Mutating a minibinder against a TauD/TfdA family dioxygenase

The target is a TauD/TfdA family dioxygenase from Pseudomonadota, or possibly one domain of it: MRVEGHAMTLTITPLTPHTGVDYVSNDQIENGRRIIPGETFHTDHSNHPCPPKATMLFAVELPSSGGDTQYVNMHDAYDDLPEKTKRRIEGLKAVHVYQSKYSPRPLGQITEESRRKLPDPGIHPLVRTHPENGRKALFLNPVRMESIIGMEDREALALIEALMRHATQKKYEYRHKWRDGDWVLWDNRSVMHQANPDYDMSERRYLYRLMLKGETPA

The starting design is a 70-residue minibinder: MEVKLRKITNTGREVTITEDGEVTVEDPNRTVALRIENPDLSPEEKFDVFEDIALKVFGVSEEDIIDYRE

Computed backbone of the complex, before any changes:
């Protein structure tokens, strides 16, 4: 291909292994059912002290229909919060672990050895300042958020649920409909995303994944 | 090798490709979707193109690719 006036000639180096390349697939079967990774809104690996700043997916094999990925803009969601809510959540920090005891969905099984190596916990603000644009964003991940420091669990859960209900409104959403050759790049510091199990589970869904090193959330 | 880019974003943000082939994304709301439309490329070859573009979009190197697996 030639992009007129902005030619982007890319050299492919086939047969060279790439460190850090991973995948997202529905190949794993538990209890006779394919497992769908990422079925609830989340951000990637917030249990790390330095969660990834960006994730990229590339479509390798797709079902004939469905399997969209939804993204929500957490900058806009924060900006629209009532001022009293912004004051309430200012300075709050949450404890993120691999799988919160309150997670809306179980994560895949991991070995005991892998569990011992987890970087847990990540202690991160509920309101994150993006290091490049300076805007504030909600930093939420119910899969991993186990508690809010200084807050009773019942109250923390209710707050997280209310913030999630607010942030997942359609006005903050971009819904990507996958086609062959698609790749999507997103900034984990300013979005949440989810996969949709709305396709024929007899069909394979397989995507390559890359993740880029991030900063300590502030 | 031929790459045809199709920007797919809900934010109005734009991927900019400079005359020297440098790729930039304005603003941190970087939900960007692109499509490689070359039927002669294998999935692995398309992935290598994708990786190269992603590194350029963030202005980073292979050292910044992180493996969060065991």
């Amino acid at each position: 291909m030639r992009v007129e006036g902005h030619a982007m000639t890319l050299t492919i180096t086939p047969l060279t292994p790439h460190t850090g390349v991973d995948y997202v697939s529905n190949d794993q079967i538990e209890n006779g059912r394919r497992i769908i990774p990422g079925e609830t809104f989340h951000t990637d690996h917030s249990n790390h002290p330095c969660p990834p700043k960006a994730t990229m997916l590339f479509a390798v094999e797709l079902p004939s229909s469905g399997g969209d990925t939804q993204y929500v803009n957490m900058h806009d969601a924060y900006d629209d919060l009532p001022e009293k809510t912004k004051r309430r959540i200012e300075g709050l920090k949450a404890v993120h672990v691999y799988q919160s005891k309150y997670s809306p969905r179980p994560l895949g099984q991991i070995t005991e050895e892998s569990r011992r190596k987890l970087p847990d916990p990540g202690i991160h603000p509920l309101v994150r300042t993006h290091p490049e644009n300076g805007r504030k964003a909600l930093f939420l991940n119910p899969v991993r958020m186990e508690s809010i420091i200084g807050m009773e669990d019942r109250e923390a859960l209710a707050l997280i649920e209310a913030l999630m209900r607010h942030a997942t409104q359609k006005k903050y959403e971009y819904r990507h409909k996958w086609r062959d050759g698609d790749w999507v790049l997103w900034d984990n510091r300013s979005v949440m995303h989810q996969a949709n199990p709305d396709y024929d589970m007899s069909e394979r869904r397989y995507l390559y994944r890359l993740m880029l090193k991030g900063e300590t959330p502030a | 090798m031929e790459v045809k880019l199709r920007k797919i974003t809900n934010t109005g943000r734009e991927v900019t490709i400079t005359e020297d082939g440098e790729v930039t994304v304005e603003d941190p709301n970087r939900t960007v979707a692109l499509r490689i439309e070359n039927p002669d490329l294998s999935p692995e070859e398309k992935f290598d193109v994708f990786e190269d573009i992603a590194l350029k979009v963030f202005g980073v190197s292979e050292e910044d690719i992180i493996d969060y697996r065991e």

Every structure and outcome here is a model's prediction, untested by experiment.

Will F50Y let the binder engage the target more strongly? Prediction: yes, more strongly. On the binder's helix, F50 rests against target F58 and W183. Tyrosine keeps both contacts and adds a hydrogen bond to the backbone of target G181. The pose shifts, but gaining a hydroxyl without giving up the ring is a likely source of the benefit. This design becomes the incumbent, the best so far and the base for further mutations.

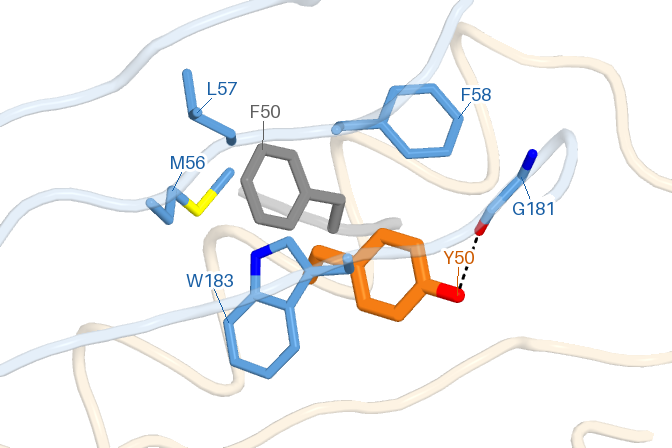
F50Y, with the old side chain in gray, the new one in orange, and target residues including F58, G181 and W183 in blue. Only one of the repeated predictions is pictured each time, with dashes for its possible hydrogen bonds; the text follows the consensus of the predictions, so the two can differ.

Where does V57K+F58K stand relative to the incumbent? Prediction: far behind. Both binder helix residues lie against target L185, and binder F58 also reaches target K53, A54, D187 and L212. With the lysines, the binder cannot be placed reliably. Burying charges in this largely nonpolar patch is probably costly, though neither mutation is tested alone.

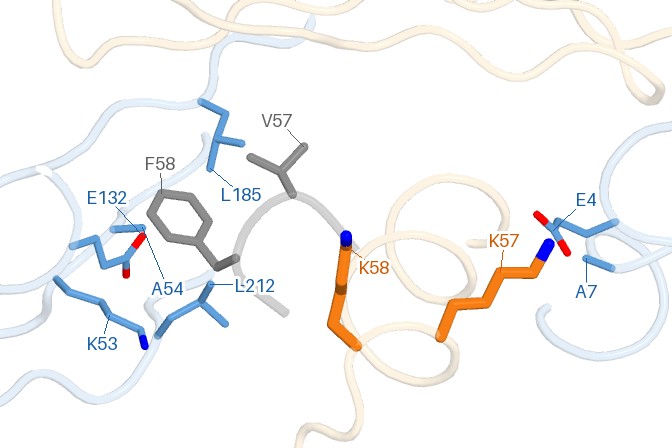
V57K+F58K laid onto the earlier design's pose, with target K53, A54, L185 and L212.

How would E51D+E70Q change engagement with the target? Prediction: it weakens engagement. Binder E51, on the helix, leans on target L210, whereas the shorter aspartate hydrogen-bonds to target H18 instead. At the binder's tail, Q70 keeps target L118 but loses Y98. The lost packing may outweigh the new bond, although the pose also moves.

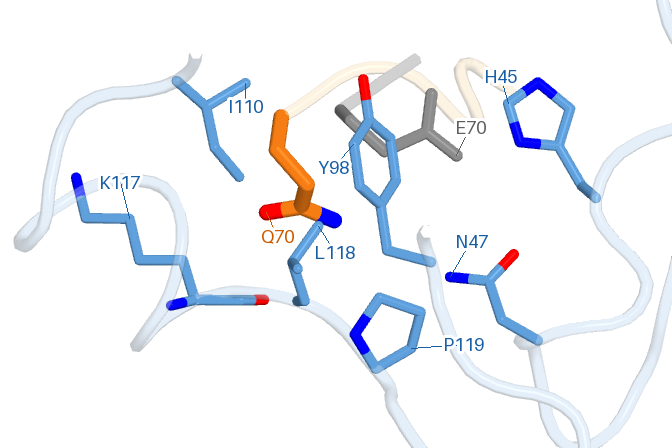
E70Q with target Y98, L118 and P119.

In what direction, if any, would K56Y+I66Q move binding? Prediction: downward. Binder helix position 56 has no lasting contact as either lysine or tyrosine. In the tail, Q66 retains the isoleucine's backbone hydrogen bond with target M211 and its contact with target K213. The pose shifts, but these contacts do not explain the decline.

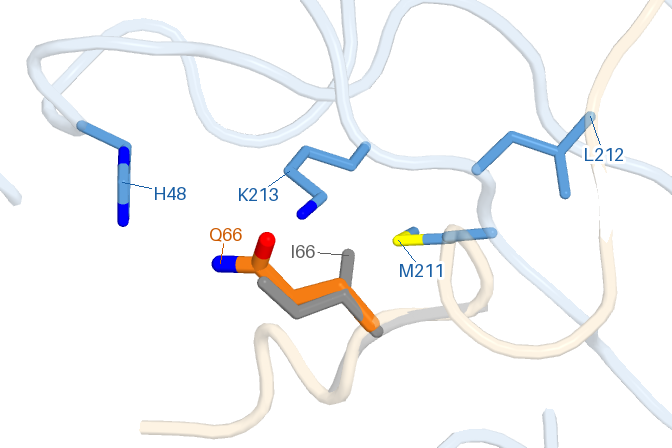
I66Q with target H48, M211, L212 and K213.

Will V49E give the binder a stronger hold? Prediction: no, about the same. Neither residue at this helix position touches the target consistently. As the pose adjusts, binder D48 gains a hydrogen bond to target H18 while binder Y68 loses contacts around target C50, so gains and losses may cancel. The incumbent still carries only F50Y.

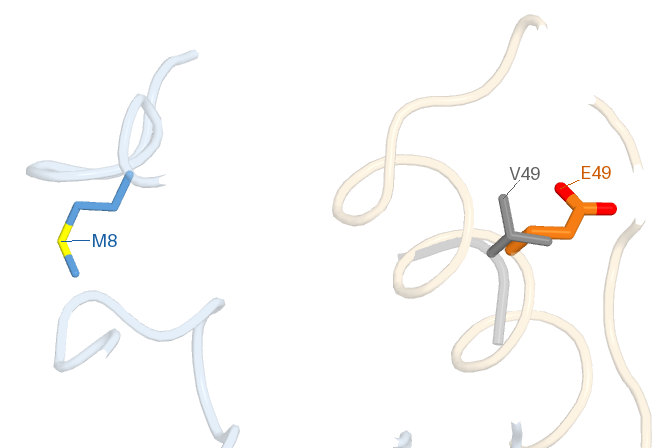
V49E with target M8.

Where does K7P place the binder against the incumbent? Prediction: far ahead. K7, on the binder's first strand, has no steady partner. Proline sits against target G5 and forms a backbone hydrogen bond with it, while binder K4 and R6 gain contacts nearby. Proline's ring restricts the backbone, which may hold the strand in a shape suited to the target's N-terminal segment. K7P joins F50Y in the incumbent.

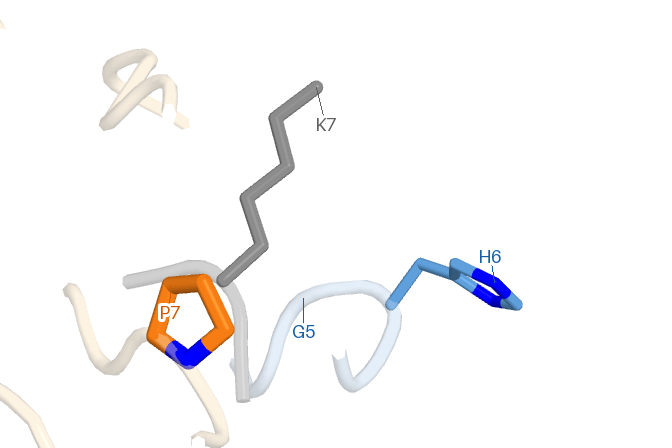
K7P with target G5 and H6, the old binder laid onto the new pose.

What would V3R+N10Q do to engagement? Prediction: it weakens engagement greatly. Binder V3 pairs its backbone with target L10 and touches target I12. Binder N10, in a loop, contacts target Y174 and hydrogen-bonds to the backbone of target R175. Neither replacement keeps a stable contact, and binder M1 and L5 lose their backbone pairing too. The first strand seems to peel away, though the blame cannot be divided between the mutations.

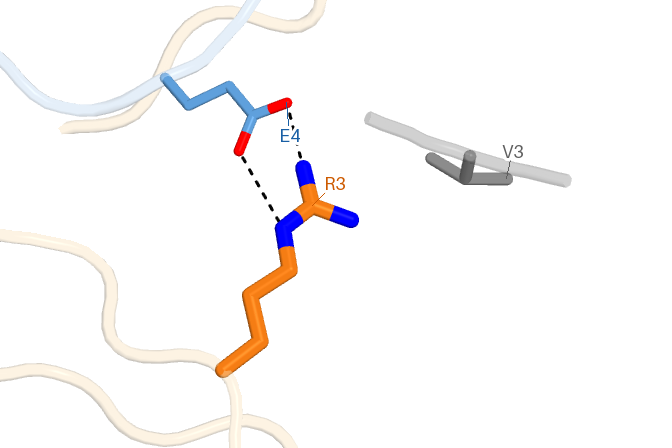
V3R with target E4, the old binder laid onto the new pose.

Which way, if at all, would R30A move binding? Prediction: downward. This binder loop arginine forms a salt bridge with target D187, despite lying near the positive target R189. Alanine only grazes target L185 and W186. The bridge is apparently worth more than any relief from repulsion.

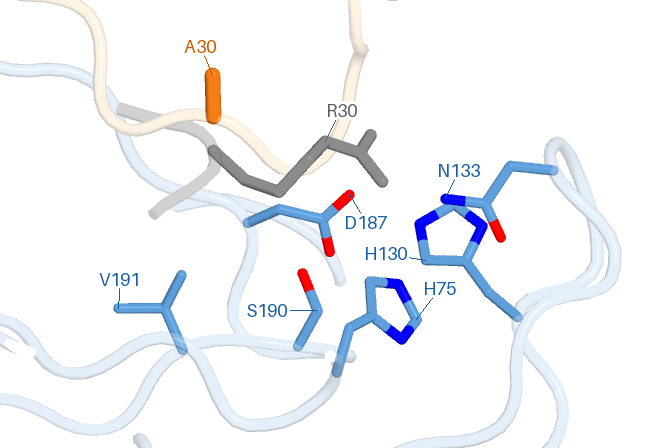
R30A with target N133, D187 and S190.

Will I53E let the binder engage more strongly? Prediction: no, far less strongly. I53 on the binder's helix nestles against target W183, while glutamate makes only glancing contact with that ring and target I12. Some packing elsewhere goes too. A carboxylate is probably a poor fit for such nonpolar surroundings, where little can replace the water it sheds.

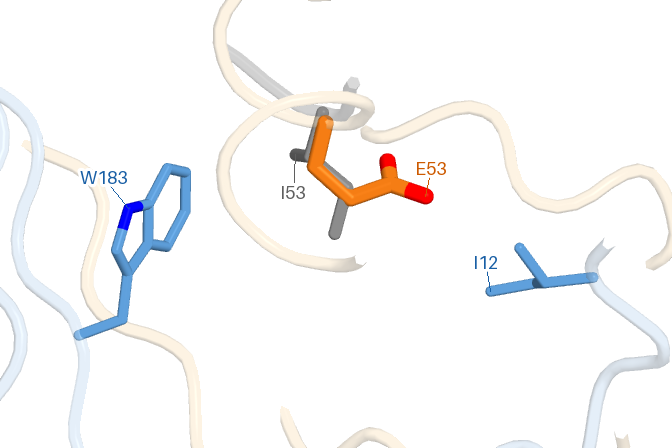
I53E with target I12 and W183.

How does I8Y+D52L compare with the incumbent? Prediction: it comes out ahead. In the binder's loop, Y8 keeps the isoleucine's contacts with target R2, H176 and D182, reaches target E4, and hydrogen-bonds to D182. On the helix, L52 settles against target I12, which the aspartate only brushes. Either the new bond or the nonpolar contact could help. Both mutations are carried forward with F50Y and K7P.

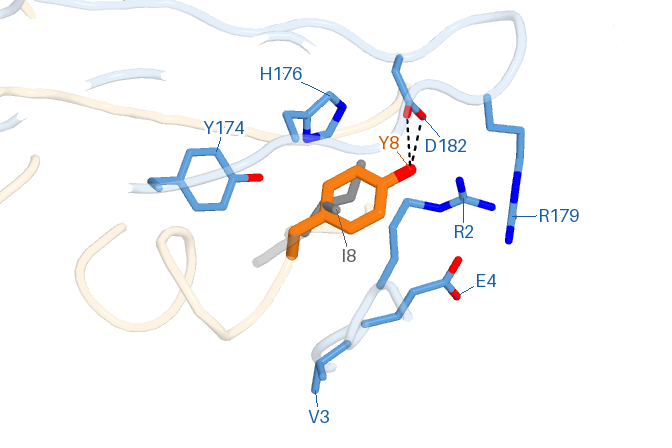
I8Y with target R2, E4, H176 and D182.

How would D48E change engagement? Prediction: it leaves engagement about unchanged. Binder D48, on the helix, touches target L15 and P17 and hydrogen-bonds to the backbone of target H18. Glutamate does the same and also rests against H18. The site appears to accept either length of acid, and the incumbent keeps D48.

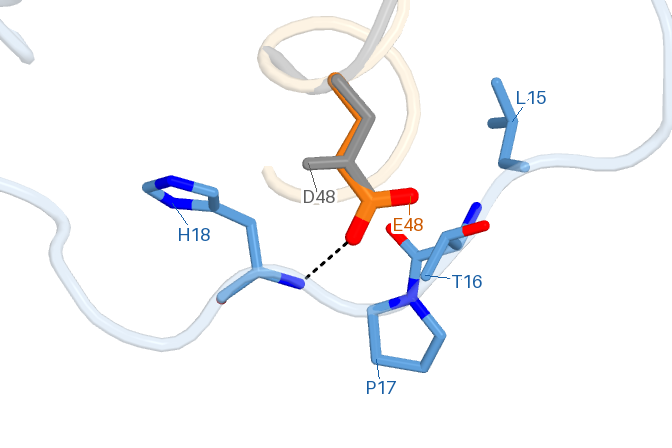
D48E with target L15, T16, P17 and H18.

In what direction, if any, would P28S move binding? Prediction: sharply downward. Both proline and serine in this binder loop merely skim the target near H75 and R135, so local contacts explain little. Farther away, binder V3 and R6 lose contacts. One possibility is that proline stiffens the loop in a way that helps position the rest of the binder.

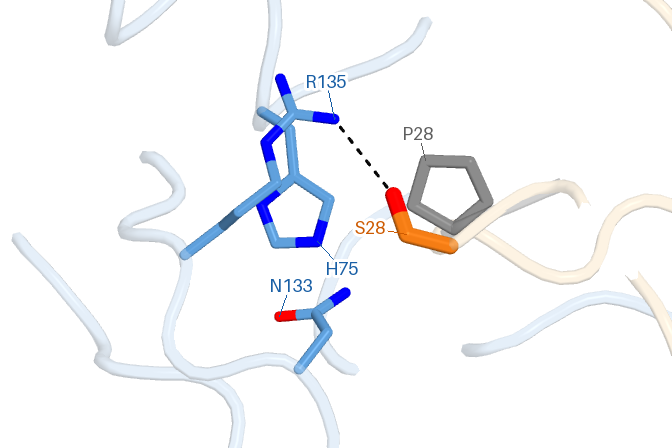
P28S with target H75, N133 and R135.

Will V32K make the binder engage more strongly? Prediction: no, much less strongly. V32, on the binder's fourth strand, pairs its backbone with target L185 and presses against target W183. Lysine keeps the pairing but loses W183, and binder R6 loses contacts as well. This suggests that the strand also needs a nonpolar side chain beside the tryptophan.

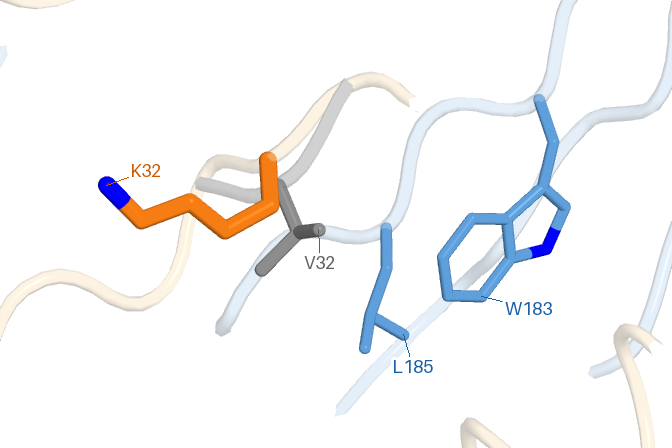
V32K with target W183 and L185.

Where does Y8L stand relative to the incumbent? Prediction: behind. Leucine in this binder loop still touches target E4 and D182, but loses target R2 and H176 and cannot make the hydroxyl's bond to D182. Neighboring binder T9 loses its hydrogen bonds to target V3. With L52 unchanged, this supports a role for the tyrosine itself, though it does not reveal what D52L contributes.

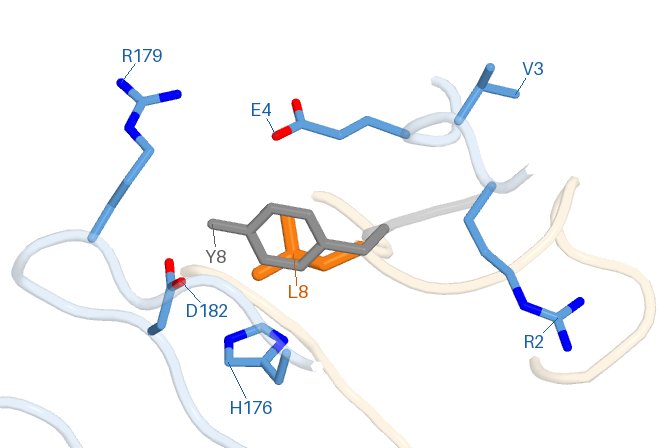
Y8L with target R2, E4, H176 and D182.

How would D48L affect engagement? Prediction: it weakens engagement greatly. Leucine on the binder's helix keeps target L15 but loses target P17 and the hydrogen bond to target H18. Binder R6, P7 and Y8 also shed contacts. Since glutamate is tolerated here, the important feature is probably a side chain that can accept a bond from the target's backbone.

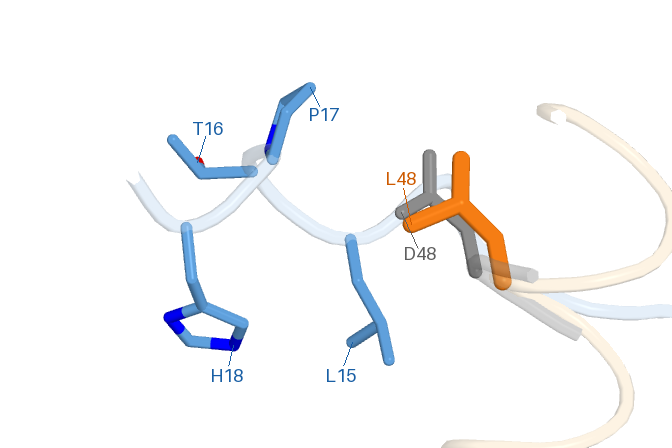
D48L with target L15, T16, P17 and H18.

The best design overall carries K7P+I8Y+F50Y+D52L and is predicted, with a confidently modelled interface, to bind far better than the start: MEVKLRPYTNTGREVTITEDGEVTVEDPNRTVALRIENPDLSPEEKFDVYELIALKVFGVSEEDIIDYRE

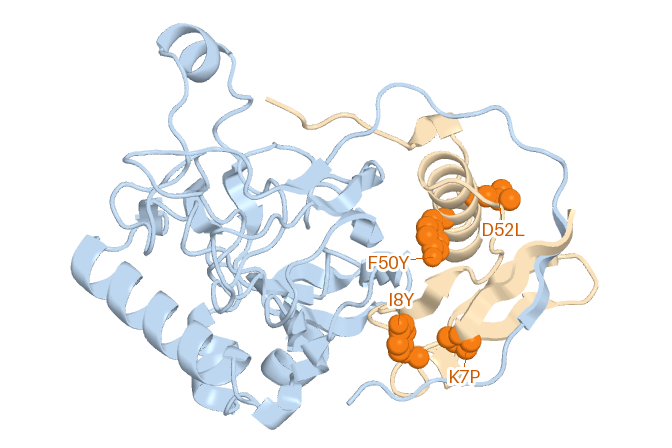
The final complex, with the target in pale blue, the binder in pale orange, and side chains that differ from the start as orange spheres.

So what does this target want? The predictions favor extensive backbone pairing: the binder's first strand along the target's N-terminal segment, binder V32 and L34 along target L185 and W183, and binder D64 and I66 along target K213 and M211. They also favor proline at binder positions 7 and 28, perhaps for the shape it imposes.

Around that framework, they favor nonpolar binder side chains at 32 and 53 against target W183 and, judging from paired mutations only, at 3, 52, 57 and 58. Tyrosine suits binder positions 8 and 50, where it both packs and hydrogen-bonds. Binder position 30 does better with arginine facing target D187, and position 48 with either acid facing the backbone of target H18.

The changes to avoid, according to the predictions, are putting charges into the nonpolar contacts, stripping out those polar partners, and treating a residue like binder P28 as dispensable because it hardly meets the target.